User: The target is a DUF6894 domain-containing protein from Lichenibacterium: MARYYFDVQDGRGFHRDEIGDEFDSFEEAREQAQALLPDIAREELPDGDLHVITCDVRDESGRIIYRGKLTFEGTRDPPWVPRLD

The starting nanobody, numbered sequentially along its chain, is: EVQLVESGGGVVQPGGSLRLSCAASGFTGITLGRYWYRQAAGIERELIASIHRSGSIIYVDSVKGRFTISRDNSENTMYLQMNSLRAEDTGLYYCARKLLPRDEDDPGEWVFELYWGQGTLVTVSS

Folding the sequences together gives this model.
Amino acid sequence: MARYYFDVQDGRGFHRDEIGDEFDSFEEAREQAQALLPDIAREELPDGDLHVITCDVRDESGRIIYRGKLTFEGTRDPPWVPRLD
Amino acid sequence: EVQLVESGGGVVQPGGSLRLSCAASGFTGITLGRYWYRQAAGIERELIASIHRSGSIIYVDSVKGRFTISRDNSENTMYLQMNSLRAEDTGLYYCARKLLPRDEDDPGEWVFELYWGQGTLVTVSS
């Protein structure tokens, strides 16, 4: 069991996690980051054609050991469109 | 307004059971985790159980196998089932939530916070 911290960077700024949470393994901490990103996107989208959210998992030493990144990107009239011929 | 209200505390004999509830209202942000803490007289508040956003559940060793944390998916309510209660389980039980703030207009760095209920008293005595 170890303590991990979940810092979030989104279009509004940086959100520091000074509390942390205990998990039985790194894989459970990774799953927490993976679960948070869609929730943040649901709160912040729609927001134009480019929206980037990151969640950094820090360990007790302060080292970032995992980064999850969720990107929405929309393109109007994309540069290649499949031909019908 | 964000509020957490605990209920279900009371007086019980050793070996007995209680079920605590934590009703949440006014929450509009993202919940990172839900927790039960307890505080015995003269001691700092201690974490005893948590449910993380991912669904993982953690218990401290002193309550493993005796306590079960859960939540209602259709309501904003969390529970703590406490079985095989002992005198050392006596204390004030708090629920808490860790949130990503939504309506912060402060231009400074945003920080996650724990929100606390008022507590419900559990007394285990013969």

Advisor: Every structure and effect here is a computer prediction, with nothing measured in a lab.

User: What does H52L+F112Y+E113I do in the first round?

Advisor: Binder H52 touches target D21 and F23 and hydrogen-bonds to the E22 backbone. Binder F112 lies along target H15, R16 and D17, pairing backbones with R16, while E113 grazes target I19. No real change is expected, so the starting design remains the parent sequence. L52 and Y112 keep the packing but lose those hydrogen bonds, perhaps offset by a new bond from Y112 to the target's F6 backbone.

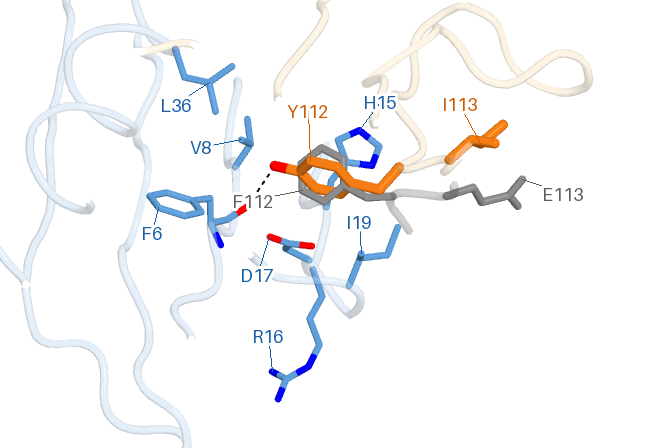
F112Y+E113I is shown near target F6, H15, R16, D17 and I19, with old side chains gray, new ones orange and target residues blue. Here and below, any dashes link polar atoms that lie close in one sampled model; a bond that most other predictions lack is treated as absent in the text.

User: What about I30T in CDR1?

Advisor: I30 rests against target D39, I40 and E43. The substitution looks neutral. Threonine still touches D39 and I40 and now hydrogen-bonds to E43, which may compensate for its smaller nonpolar surface.

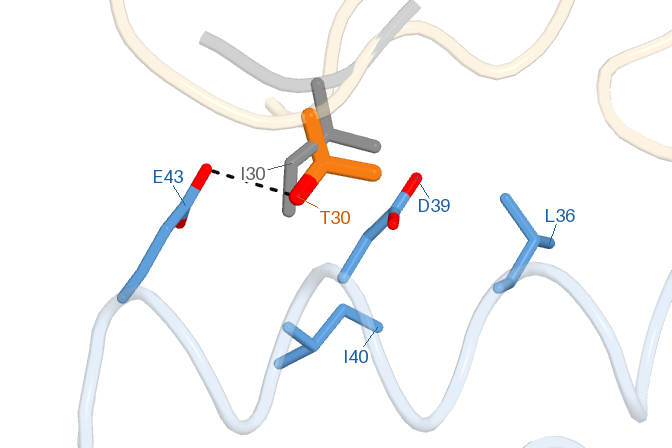
I30T is shown with target L36, D39, I40 and E43.

User: And E113D in CDR3?

Advisor: E113 only brushes target I19. Shortening it is expected to make little difference. Aspartate keeps the charge and the same faint contact, suggesting a peripheral position.

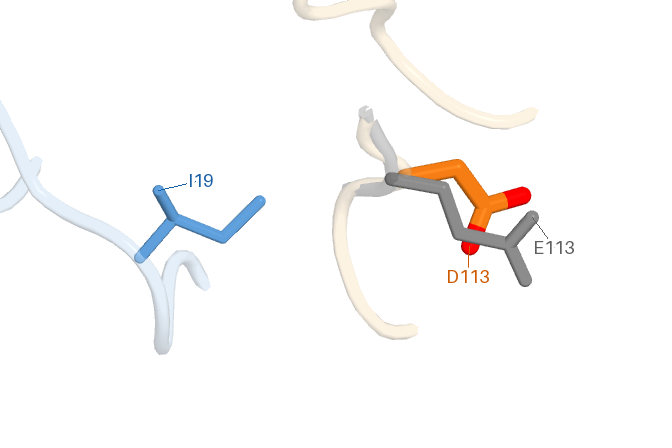
E113D appears beside target I19.

User: How does R102P+W110R+V111I fare?

Advisor: In CDR3, R102 touches target E43, V111 touches target E18, and W110 lies against target H15 while pairing backbones with F14 and R16. The combination comes out level with the parent sequence. R110 preserves those contacts and adds a hydrogen bond to H15, P102 has no lasting partner, and I111 skims target R16. Backbone pairing needs no particular side chain, which may explain the tolerance.

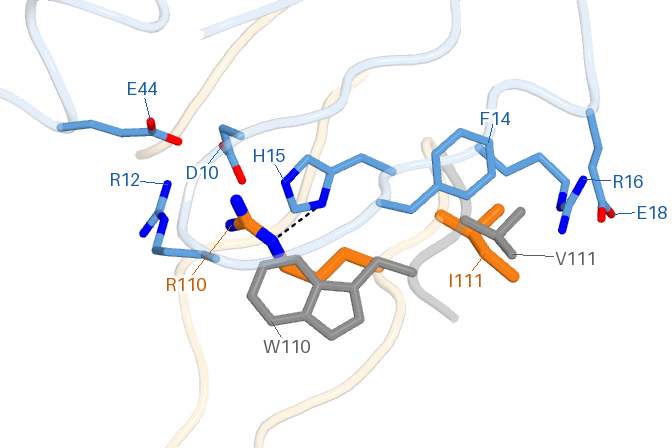
W110R+V111I is drawn with target residues including F14, H15, R16 and E18.

User: What happens with L32Y?

Advisor: In CDR1, L32 leans on target L36, and its backbone bonds to target Q32. Tyrosine is expected neither to help nor to hurt. It keeps both contacts and reaches target F6, possibly balancing CDR3's loss of backbone bonds to target R16 and packing against I19.

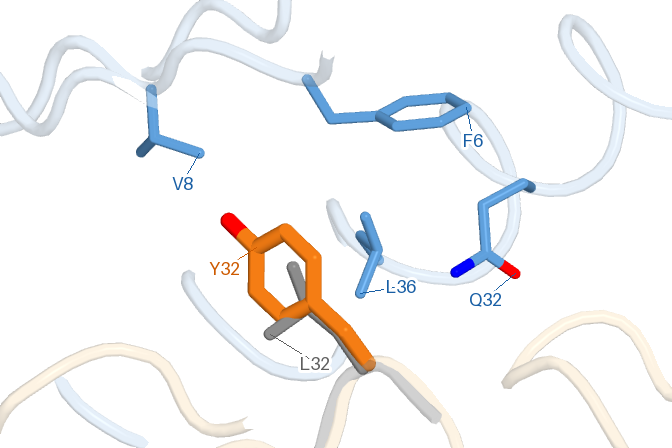
L32Y is shown among target F6, V8, Q32 and L36.

User: And L32N at the same position?

Advisor: This replaces the same leucine against target L36, and it is expected to hurt, so leucine stays. Asparagine hydrogen-bonds to target D21 and Q32 but gives up L36, and binder F112 loses hold of target R16. Since leucine and tyrosine both cover L36, nonpolar packing probably matters more here than added hydrogen bonds.

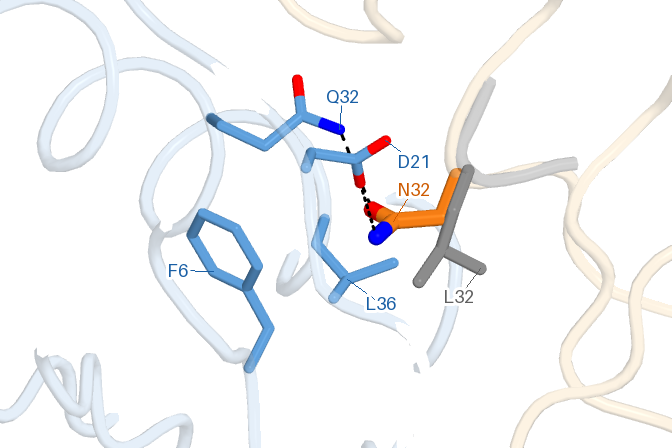
L32N is shown among target F6, D21, Q32 and L36.

User: What comes of Y59R+L100D+F112I?

Advisor: Binder Y59 grazes target M1, L100 sits against target H15 and I40, and F112 follows target H15 through D17. Together the substitutions are expected to hurt, and they are dropped. R59 gains a salt bridge to target D21, but binder I58 leaves target M1 and F23. D100 bonds to H15 but loses I40, while I112 loses H15 and the backbone pairing with R16. Reduced packing is a plausible cause, though no single substitution can be blamed.

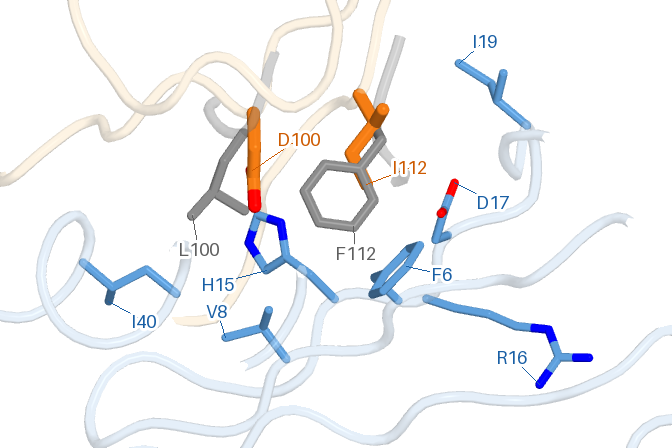
L100D+F112I appears with target residues including H15, R16, D17 and I40.

User: What does L100H do alone?

Advisor: The leucine contacts target H15 and I40. With histidine, the prediction is about the same. It trades those partners for packing against target V8 and a hydrogen bond to D10, apparently an even exchange.

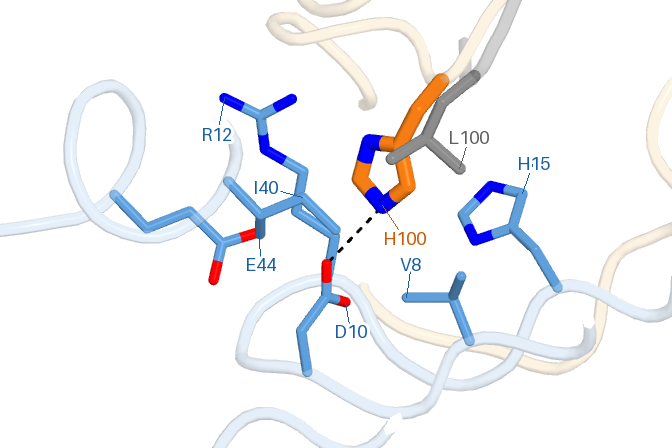
L100H is drawn near target V8, D10, H15 and I40.

User: How about R102H?

Advisor: R102 lies against target E43. This round is also expected to be neutral. Histidine makes no persistent contact with the target, suggesting that the arginine's contact contributes little.

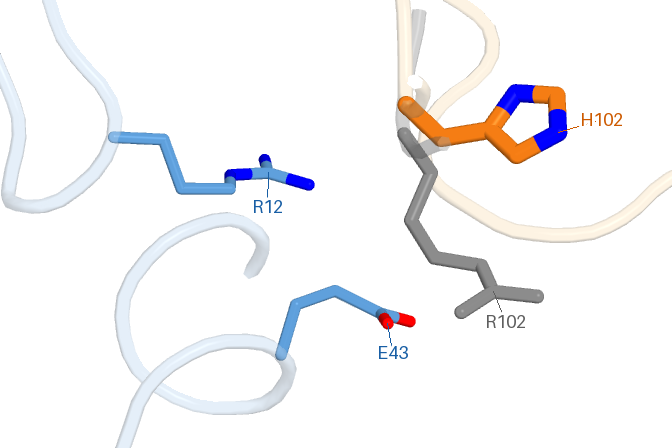
R102H is shown with target R12 and E43.

User: What is the effect of W110N?

Advisor: W110 touches target H15 and pairs backbones with F14 and R16. Asparagine is expected to help, and it enters the parent sequence. N110 stays against H15, although the backbone bonds are absent in this model. Elsewhere, binder R102 meets target R12 and binder L114 leaves target I19. These contacts do not readily explain the gain.

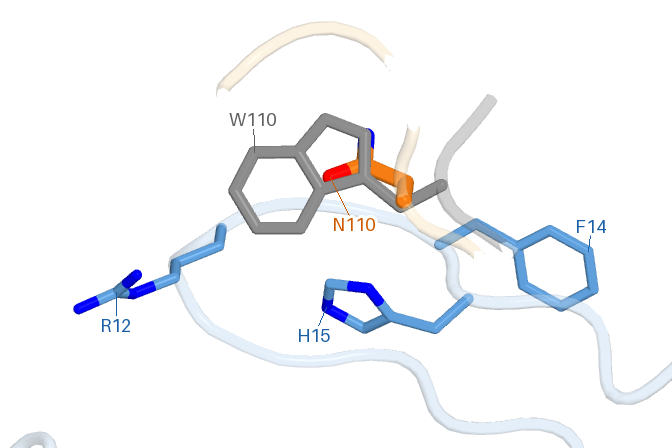
W110N appears beside target R12, F14 and H15.

User: And R53L in CDR2?

Advisor: In the current parent sequence, R53 touches target A35, forms a salt bridge with D39 and bonds through its backbone to Q32. The substitution is expected to help and is carried forward. Leucine gives up the salt bridge, keeps the backbone bond and settles against A35 and L36. A compact nonpolar side chain likely suits this hydrophobic patch of helix better. Binder I30 also gains contact with L36.

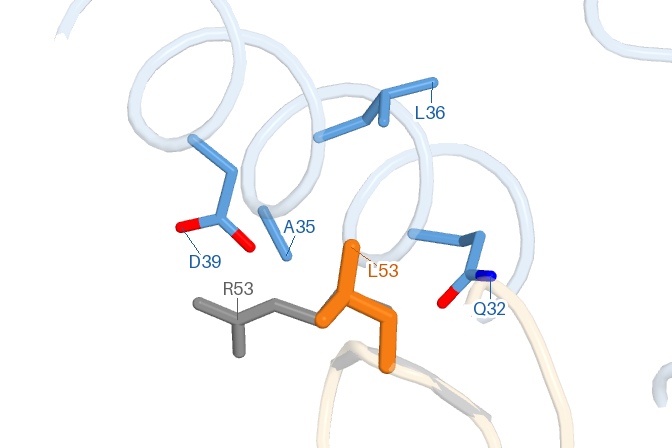
R53L is shown with target Q32, A35, L36 and D39.

User: What follows from R34Q+P101Y+N110R?

Advisor: Binder R34 and P101 have no stable target partners. N110, as modelled in this parent sequence, touches target F14 and H15 and bonds to the F14 and R16 backbones. The set is expected to help, so all three are kept. Q34 and Y101 also lack stable partners, but R110 stays on H15 and forms salt bridges with target D10, E43 and E44. Binder K98 and R102 lose their bridges to target D21 and D10, respectively. Matching the acidic cluster may drive the gain, but R110 is not tested alone, and it lacks these bridges in the earlier, neutral combination.

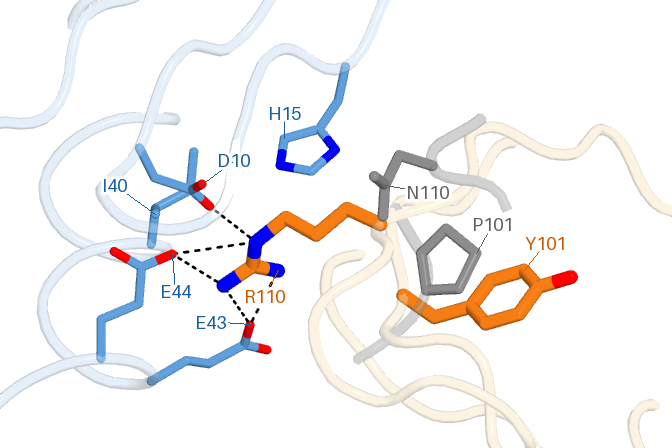
P101Y+N110R is shown with target D10, H15, I40, E43 and E44, with the old binder laid onto the new pose.

User: What does E109Y do?

Advisor: Binder E109 now only skims target H15. Tyrosine is expected to leave things unchanged. Its contact is just as slight, so the ring seems to find nothing to settle against.

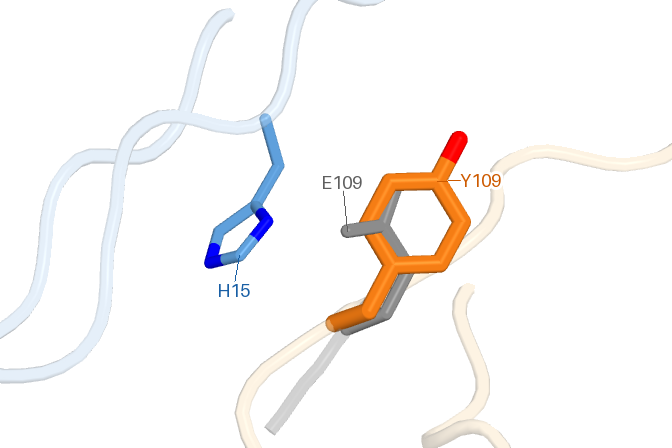
E109Y appears beside target H15.

User: And E109Q?

Advisor: Starting from the same light contact with H15, the outcome is again neutral. Glutamine brushes target F14 and H15, suggesting that the negative charge is dispensable here.

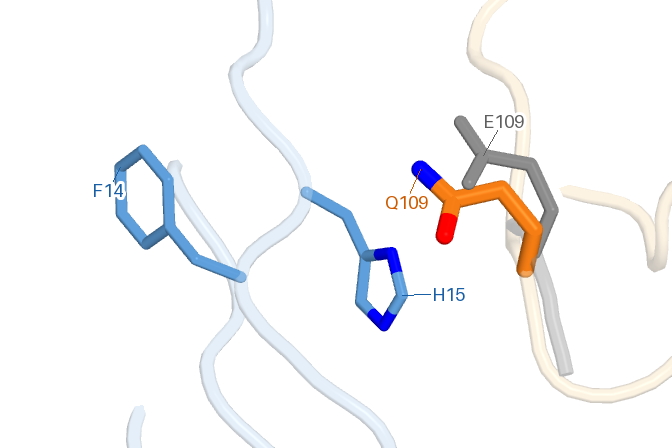
E109Q appears beside target F14 and H15.

User: How does S56N turn out?

Advisor: In CDR2, S56 just reaches target E28 and E31. Neither help nor harm is expected, so serine stays. Asparagine rests against E28 and hydrogen-bonds to E31, but such polar contacts may merely replace ones with water.

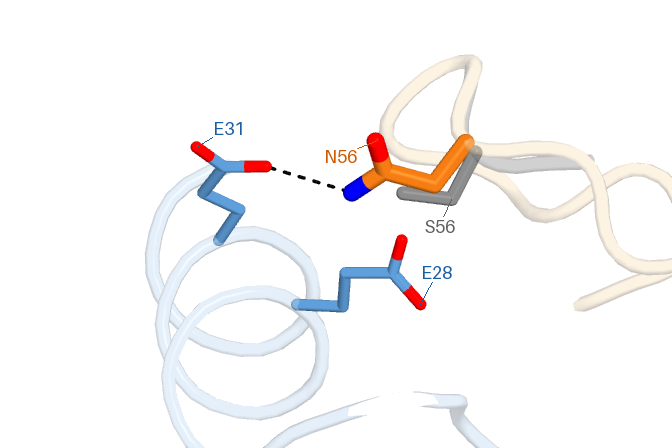
S56N is drawn with target E28 and E31.

User: What about I30K+L32Y+L114V?

Advisor: Binder I30 spans target L36, D39, I40 and E43. L32 touches target L36 and bonds through its backbone to Q32, while L114 grazes target I19. This round is expected to hurt badly and is discarded. The nanobody adopts a different pose, with K30 touching only E43, Y32 against L36 and D39, and V114 against I19. L32Y alone is neutral in an earlier parent sequence, so placing lysine on a partly nonpolar patch is a reasonable suspect, though the effects cannot be separated.

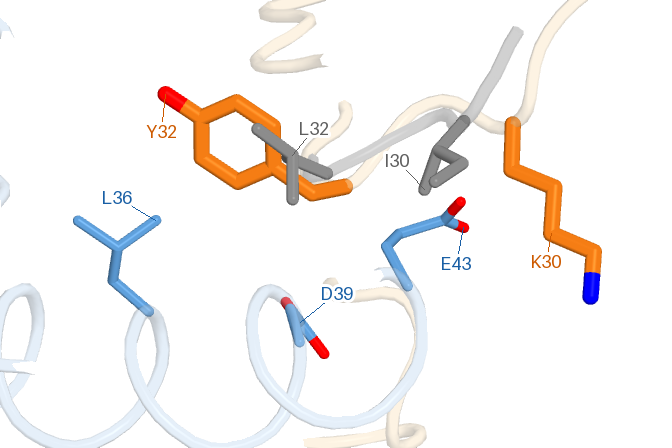
I30K+L32Y is shown with target L36, D39 and E43, with the old binder laid onto the new pose.

User: Which design is best overall?

Advisor: It carries R34Q+R53L+P101Y+W110R and is predicted to be far better than the start, with a confidently modelled interface: EVQLVESGGGVVQPGGSLRLSCAASGFTGITLGQYWYRQAAGIERELIASIHLSGSIIYVDSVKGRFTISRDNSENTMYLQMNSLRAEDTGLYYCARKLLYRDEDDPGERVFELYWGQGTLVTVSS

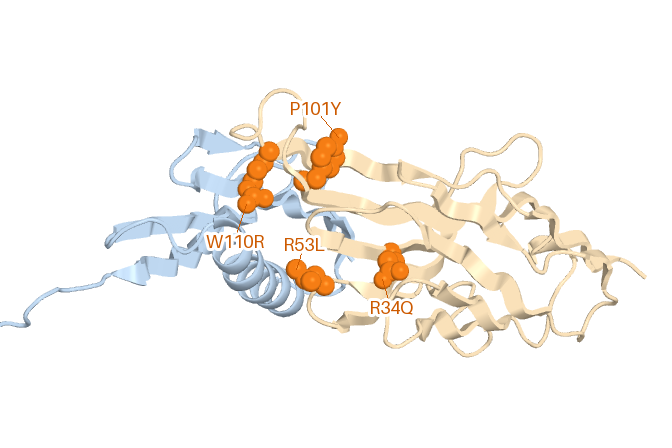
The whole final complex shows the target in pale blue, the binder in pale orange and the side chains that differ from the start as orange spheres.

User: What does this target want from a binder?

Advisor: The predictions favor nonpolar side chains at binder positions 30, 32 and 53, covering the target helix around L36, with the backbones of 32, 53 and 54 bonding to target Q32. Leucine is preferred to arginine at 53, while threonine at 30 and tyrosine at 32 are individually tolerated.

In CDR3, the favored design places R110 among target D10, E43 and E44, although that benefit is inferred from a combined change, and an aromatic ring at 112 along target H15 through D17. It also keeps hydrogen bonds from Y35 and H52 to target D21, I58 against target F23, and a salt bridge from K98 to target D17, none of them tested individually.

Positions 56, 102, 109 and 113 appear permissive for the substitutions tried. The predictions argue against asparagine at 32 and, less certainly, against charges at 30 or 100 or losing the ring at 112, all of which trade away packing.